# Interface edits in a minibinder against Arabidopsis SKP1-like protein 1A

Target, SKP1-like protein 1A from Arabidopsis thaliana: MSAKKIVLKSSDGESFEVEEAVALESQTIAHMVEDDCVDNGVPLPNVTSKILAKVIEYCKRHVEAAASKAEAVEGAATSDDDLKAWDADFMKIDQATLFELILAANYLNIKNLLDLTCQTVADMIKGKTPEEIRTTFNIKNDFTPEEEEEVRRENQWAFE

Starting binder, 75 residues: PSKEEEAIQNLKKNGLKLSKEKMRKLKKEKKYMSKEEYEEAKREIIEEFVELLEGLRIKPKEMREALKELKKEIR

Structure prediction before any mutation:
């Protein structure tokens, strides 16, 4: 079995050559590879080079972690804990990048990355006031007073 | 619609999927926990999802629809 490389082309024209295993972390890319639509690289029109580099970094680390677990020796390791620590460090990014990663993970159908990013946002929101959240994520408060009341009613209904 | 709005809608959708998955796992564990433990865990899952939606300023009608989906899993 040869080491197969896949070329990914970002929306802004950069090319990234990656191992096939890394590319296949994306179900979207996996479908394109299955269809033999990769002769001139896999075009990713919704993902900039900056964000694609982050996605590739994530996928590489997780492919490496899966390979290391398969080769685990007796008394090894705490590689799952190392991966969790790596993921936590990987999420130390600004909010604009986080939102773009969410969109990219959704487009590329990378479930683990999508779950990680969603949980990261949920954790960031915990314990913050609405104004702190709006400042953090640059969210405009365009609720009318009537909508504010409706949100309060929906919150109450959620636990009924 | 801005990229932020699009990301927020994806967070709503994926937050709902995550909450539903947590609820399904909780149901499978129900027989290994007390009734009080089960009800508290359910409440925590709902609370986390509500806090996400409120923090993201999801419009009330969308919030109601997402909560209806989650409450179906509670049944």
């Amino acid at each position: 079995m040869s080491a197969k490389k896949i070329v990914l082309k970002s929306s802004d024209g950069e090319s990234f050559e990656v191992e096939e295993a890394v590319a296949l972390e994306s179900q979207t890319i996996a479908h394109m590879v299955e269809d033999d639509c990769v002769d001139n690289g896999v075009p990713l029109p919704n993902v900039t080079s900056k964000i694609l580099a982050k996605v590739i970094e994530y996928c590489k680390r997780h492919v490496e972690a899966a390979a290391s677990k398969a080769e685990a020796v007796e008394g090894a390791a705490t590689s799952d804990d190392d991966l969790k620590a790596w993921d936590a460090d990987f999420m130390k990014i600004d909010q604009a990048t986080l939102f773009e990663l969410i969109l990219a993970a959704n487009y590329l159908n990378i479930k683990n990355l999508l779950d990680l990013t969603c949980q990261t946002v949920a954790d960031m929101i915990k314990g913050k006031t609405p104004e702190e959240i709006r400042t953090t994520f640059n969210i405009k408060n365009d609720f009318t007073p009537e909508e504010e009341e409706e949100v309060r009613r929906e919150n109450q209904w959620a636990f009924e | 619609p801005s990229k932020e709005e699009e990301a927020i809608q994806n967070l709503k959708k994926n937050g709902l999927k995550l909450s539903k998955e947590k609820m399904r796992k909780l149901k499978k564990e129900k027989k290994y926990m007390s009734k009080e433990e089960y009800e508290e865990a359910k409440r925590e899952i709902i609370e986390e999802f509500v806090e996400l939606l409120e923090g993201l300023r999801i419009k009330p009608k969308e919030m109601r629809e997402a909560l209806k989906e989650l409450k179906k899993e509670i049944r």

The site is largely helical. Binder helix 1 covers a hydrophobic surface around target Phe99, Ile102, Leu103 and Cys118. Helices 2 and 3 meet the target's C-terminal helix, including Trp157 and Phe159, while their connecting loop lies against target Ile139 to Phe143.

All structures and outcomes here are computed predictions, not measurements. Each step edits the parent sequence, the best design so far, and its edits carry forward only if it ranks better.

## Step 1

With alanine 7 to valine, arginine 57 to tryptophan and arginine 64 to tryptophan, the binder ranks worse. The arginines form salt bridges with target Glu148 and Glu154, respectively, which tryptophan cannot reproduce. The variant has no reliable placement, however, so the cause remains open.

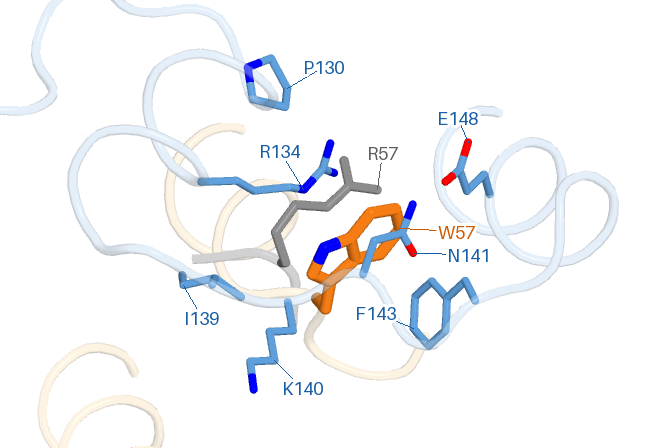
Arginine 57 (gray) to tryptophan (orange), with target residues including Arg134, Phe143 and Glu148 in blue. Throughout, dashed lines are the polar contacts of just the one model drawn; the discussion ignores those that don't recur across predictions.

## Step 2

Alanine 7 to valine, leucine 11 to isoleucine, leucine 67 to valine and lysine 71 to isoleucine together lower predicted affinity. The new contacts are uncertain, but isoleucine cannot replace the lysine side chain's hydrogen bonds to the target backbone at Trp157, Ala158 and Glu160.

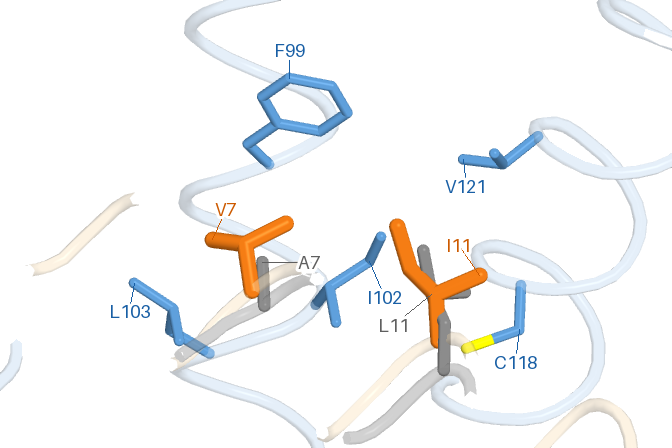
Leucine 11 to isoleucine and alanine 7 to valine, with target Phe99, Ile102 and Val121.

## Step 3

After leucine 52 to tyrosine, arginine 57 to glutamate and lysine 71 to valine, the binder is predicted to bind more weakly. Its position is unresolved. Reversing the charge that pairs with target Glu148 may contribute, as may again losing the hydrogen bonds of binder Lys71.

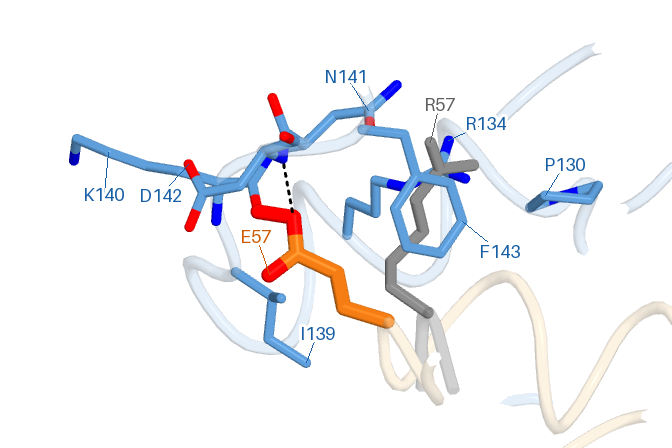
Arginine 57 to glutamate, with target Arg134, Asp142 and Phe143.

## Step 4

Alanine 7 to threonine, asparagine 14 to methionine, glycine 55 to glutamine and methionine 63 to asparagine are jointly predicted to be harmful. No dependable complex emerges. Binder Ala7 rests against target Phe99 and Leu103, a nonpolar patch that may suit threonine's hydroxyl poorly.

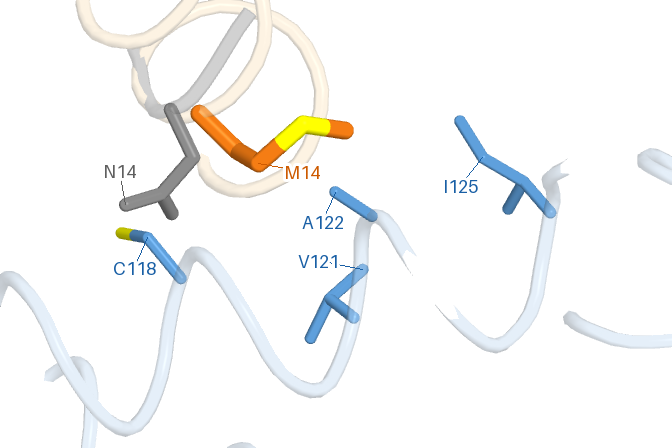
Asparagine 14 to methionine, with the old binder overlaid on the new pose, beside target Cys118, Val121 and Ile125.

## Step 5

With leucine 11 to tryptophan, glutamate 21 to tyrosine, arginine 43 to methionine and proline 60 to arginine, predicted affinity falls sharply. Binder Leu11 nestles among target Phe99, Ile102 and Val121, and binder Pro60 against target Glu147, Glu150 and Val151. Larger residues may crowd both sites, though the new geometry is too uncertain to tell.

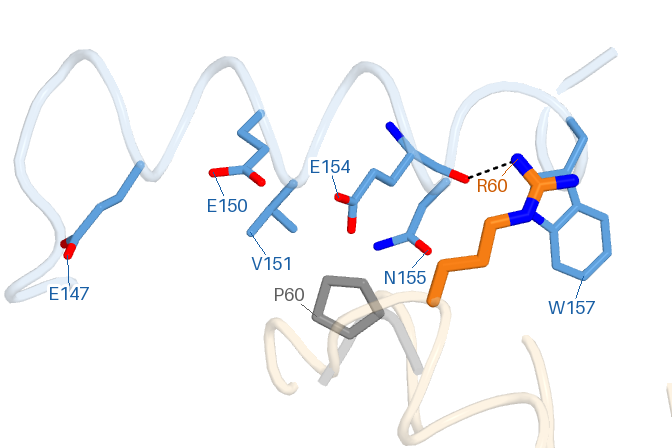
Proline 60 to arginine, with target Glu147, Glu150 and Val151.

## Step 6

Combining glutamate 47 to methionine, valine 50 to phenylalanine and proline 60 to tyrosine ranks worse. The original residues all touch the target's C-terminal helix, including Phe159, Asn155 and Val151. The added rings may not fit there, but no trustworthy arrangement confirms this.

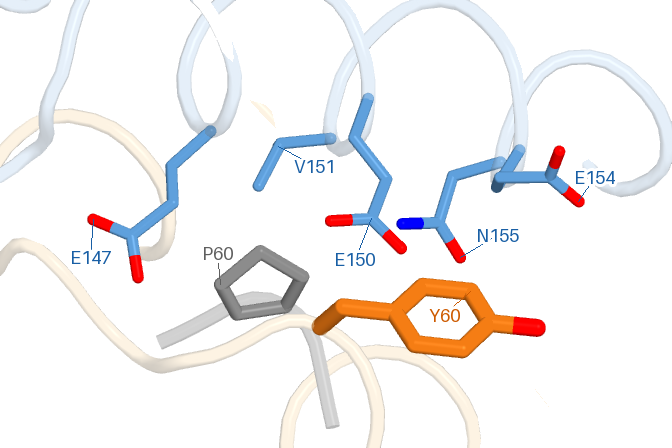
Proline 60 to tyrosine, with target Glu147, Val151 and Glu154.

## Step 7

Leucine 11 to valine, glycine 55 to isoleucine and lysine 59 to asparagine reduce predicted affinity. The variant cannot be placed with confidence. Neutral asparagine forfeits the salt bridges to target Asp142 and Glu147, and valine may underfill the space beside target Val121.

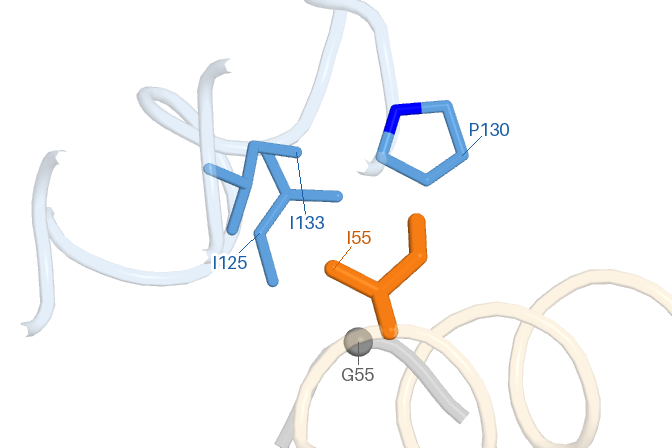
Glycine 55 to isoleucine, with target Ile125, Pro130 and Ile133.

## Step 8

With glutamate 4 to leucine, arginine 43 to tyrosine and valine 50 to isoleucine, the design probably ranks worse. The original residues contact target Phe99, Phe159 and Asn155, respectively. Their replacements have no reliable contacts to explain the result.

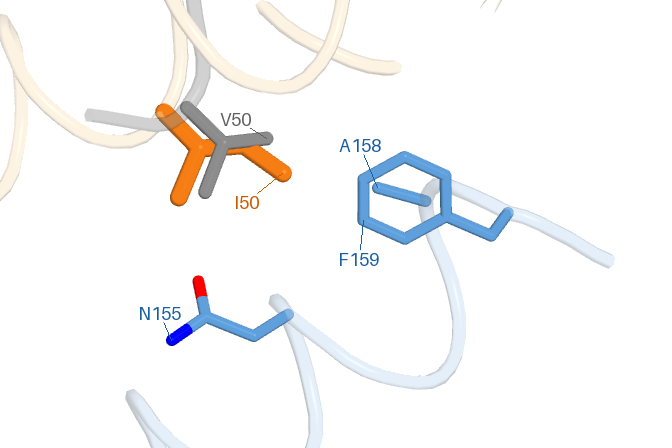
Valine 50 to isoleucine, with target Asn155, Ala158 and Phe159.

## Step 9

Lysine 59 to valine with methionine 63 to leucine is predicted to be very harmful. Valine removes the charge facing target Asp142 and Glu147, while leucine replaces a flexible chain against target Glu154 with a branched one. Either could matter, and the binding geometry is unresolved.

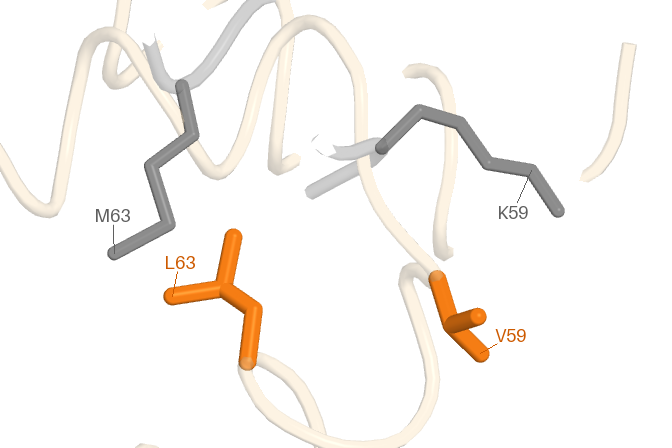
Lysine 59 to valine and methionine 63 to leucine, with the old binder overlaid on the new pose and no target residue near enough to draw.

## Step 10

After glutamate 48 to aspartate, arginine 57 to threonine and proline 60 to aspartate, the binder ranks far worse. Its placement is doubtful, but repulsion is plausible, since an acid replaces the proline lying against target Glu147 and Glu150. The starting design remains the parent sequence.

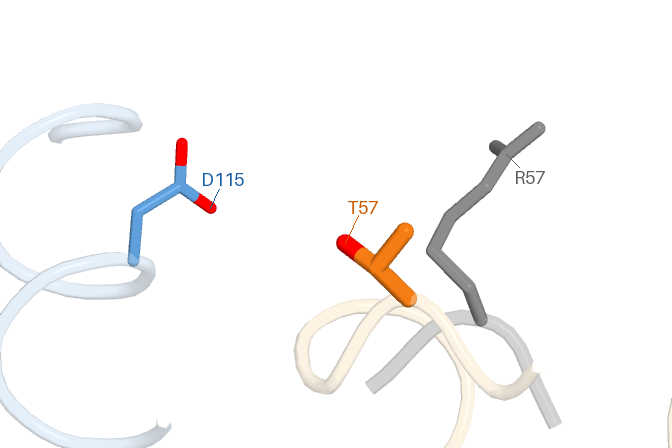
Arginine 57 to threonine, with the old binder overlaid on the new pose, and target Asp115.

## Step 11

With asparagine 10 to isoleucine and asparagine 14 to phenylalanine, predicted affinity rises sharply. Position 10 loses its hydrogen bond to target Asn106 but still packs there, and now reaches target Ile102. Position 14 shifts from target Leu114 and Cys118 to Cys118 and Gln119.

Nonpolar side chains probably cover this partly hydrophobic surface better than small amides, although neither edit is tested alone. Elsewhere, binder Glu51 gains contact with target Pro130, and binder Arg57 hydrogen-bonds to the backbone of target Lys140. Both edits carry forward.

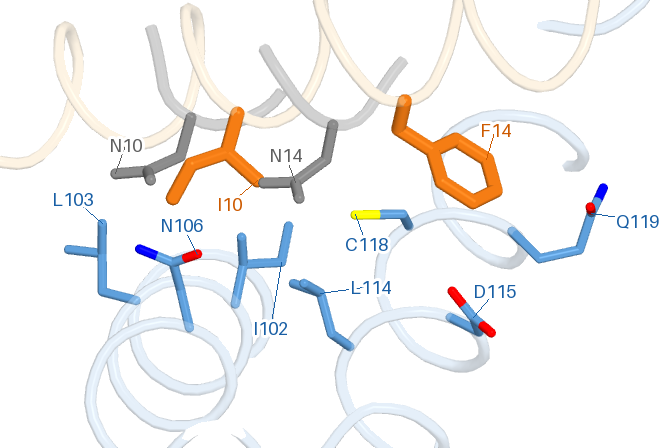
Asparagine 10 to isoleucine and asparagine 14 to phenylalanine, with target Ile102, Asn106, Cys118 and Gln119.

## Step 12

Isoleucine 46 to tyrosine, glutamate 54 to valine, arginine 57 to threonine and lysine 68 to phenylalanine leave predicted affinity about the same. The tyrosine adds hydrogen bonds to target Asn155 and the Glu154 backbone. Position 57 exchanges a salt bridge with target Asp142 for a hydrogen bond to target Arg134, while position 54 loses target Val151. Gains and losses may cancel, and the edits are not kept.

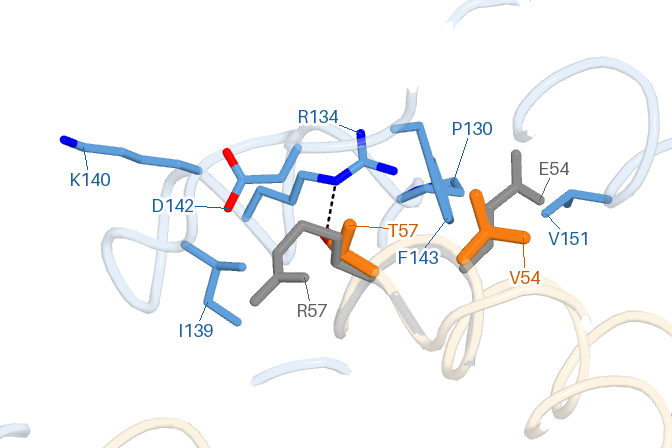
Arginine 57 to threonine and glutamate 54 to valine, with target Pro130, Arg134 and Asp142.

## Step 13

With glutamate 6 to methionine, leucine 18 to tyrosine and methionine 63 to tyrosine, the modelled interface deteriorates greatly. Binder Tyr63 adds packing with target Val151 and a hydrogen bond to target Asn155. However, binder Lys68 leaves target Trp157, and binder Arg57 loses its bond to target Lys140. The ring at 63 may disturb the surrounding fit.

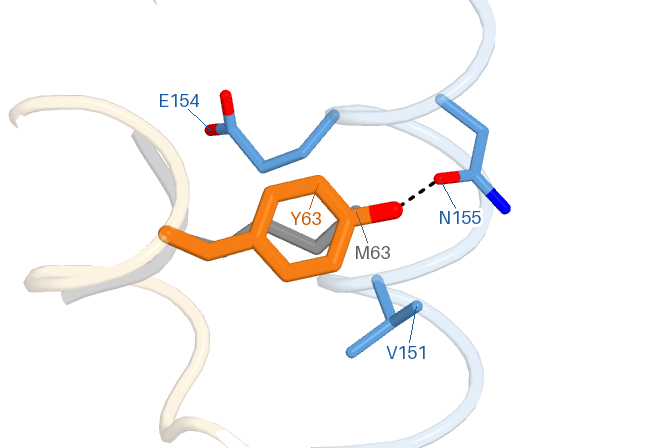
Methionine 63 to tyrosine, with target Val151, Glu154 and Asn155.

## Step 14

Isoleucine 10 to threonine, leucine 52 to threonine and methionine 63 to tyrosine give a binder predicted to bind more weakly. The threonines retain their target partners, Ile102 and Asn106 for one and Ile125 for the other, but offer less nonpolar surface. Position 63 trades target Glu154 for Val151, again suggesting that tyrosine fits awkwardly.

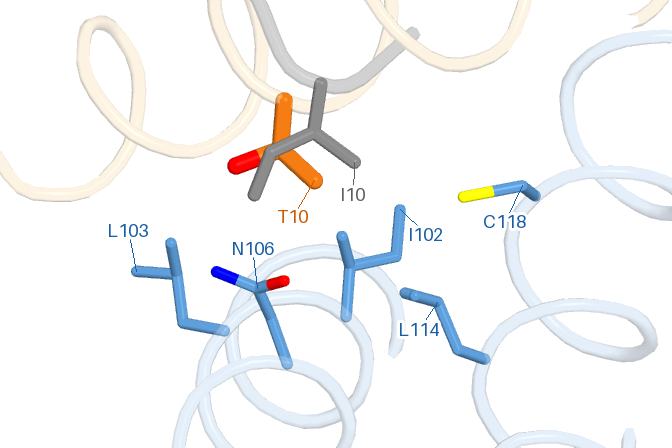
Isoleucine 10 to threonine, with target Ile102 and Asn106.

## Step 15

After alanine 7 to leucine, glutamate 21 to lysine, glutamate 36 to lysine and glutamate 51 to isoleucine, the binder is predicted to bind far more tightly. Position 7 keeps target Phe99 and exchanges Leu103 for Ile102, while position 51 now presents a nonpolar side chain to target Pro130. Binder Leu11 and Leu56 also reach target Phe137.

Better hydrophobic packing is a plausible explanation. The lysines make no lasting target contact, but could complement the acidic target from a distance. All four edits enter the parent sequence.

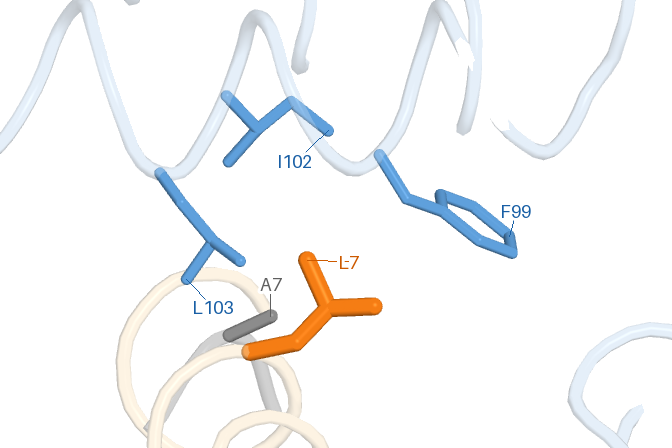
Alanine 7 to leucine, with target Phe99, Ile102 and Leu103.

## Step 16

With glutamate 6 to glutamine, lysine 17 to arginine and leucine 18 to lysine, the modelled interface improves slightly. Position 17 keeps its salt bridge to target Asp115 and stays near the like charge of target Lys111. Position 6 eases away from target Leu103, position 18 still only grazes target Gln119, and binder Leu11 gains target Cys118. These small shifts offer no clear explanation. All three edits are retained.

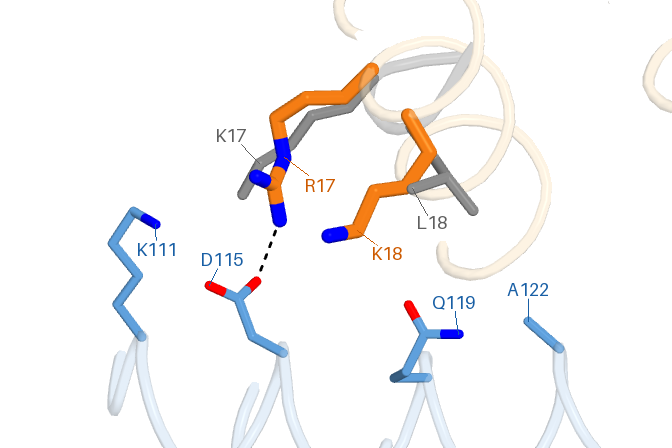
Lysine 17 to arginine and leucine 18 to lysine, with target Lys111, Asp115 and Gln119.

## Step 17

Leucine 11 to isoleucine, arginine 64 to histidine and lysine 68 to glutamate are predicted to be harmless, ranking about the same. Binder Ile11 keeps target Val121, and binder His64 replaces the salt bridge to target Glu154 with a hydrogen bond. Positions 64 and 68 both stay against target Trp157. Preserved packing may explain the tolerance, and the parent sequence stands.

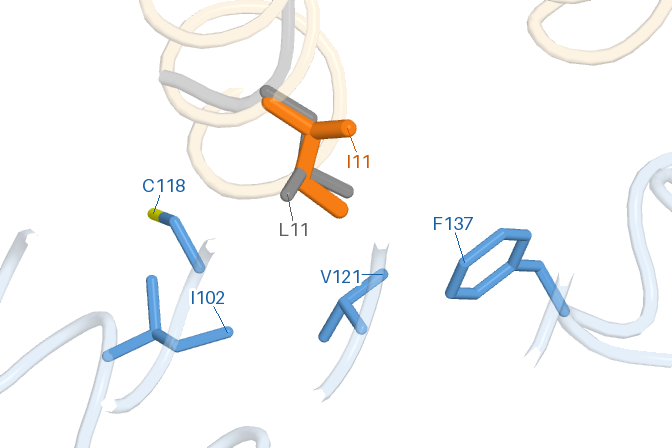
Leucine 11 to isoleucine, with target Cys118, Val121 and Phe137.

## Final design and target preferences

The best design combines the edits of steps 11, 15 and 16, and ranks far better than the start, with a confidently modelled interface.

Final sequence: PSKEEQLIQILKKFGLRKSKKKMRKLKKEKKYMSKKEYEEAKREIIEEFVILLEGLRIKPKEMREALKELKKEIR

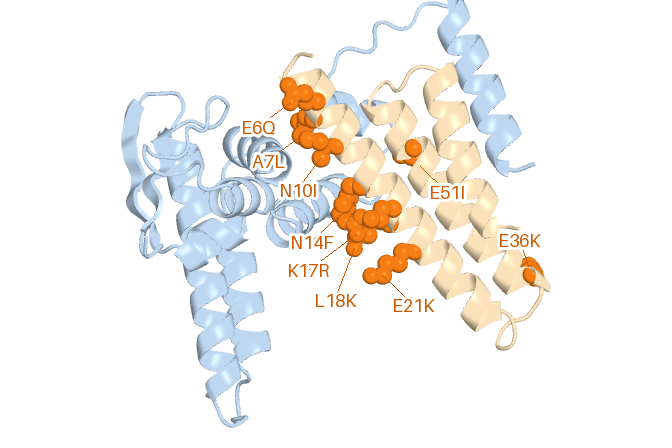
The final complex, with the target pale blue, the binder pale orange and side chains changed from the start as orange spheres.

Because every step combines edits, preferences at single positions are inferences. The predictions favor a hydrophobic face on binder helix 1, with Leu7, Ile10, Leu11 and Phe14 covering target Phe99, Ile102, Cys118 and Val121. Binder Arg17 borders this face with a salt bridge to target Asp115, and on helix 2, nonpolar Ile51 meets target Pro130.

Toward the target's C-terminus, they favor keeping binder Lys59 for its charge beside target Glu147, compact Pro60 and flexible Met63 for fit, and Lys71 for hydrogen bonds to the target backbone. Binder positions 57, 64 and 68 accept substitutes in some combinations. The predictions disfavor large or acidic residues at binder position 60, tyrosine at 63, and uncharged residues at 59 or 71, and added hydrogen bonds alone do not ensure a better rank.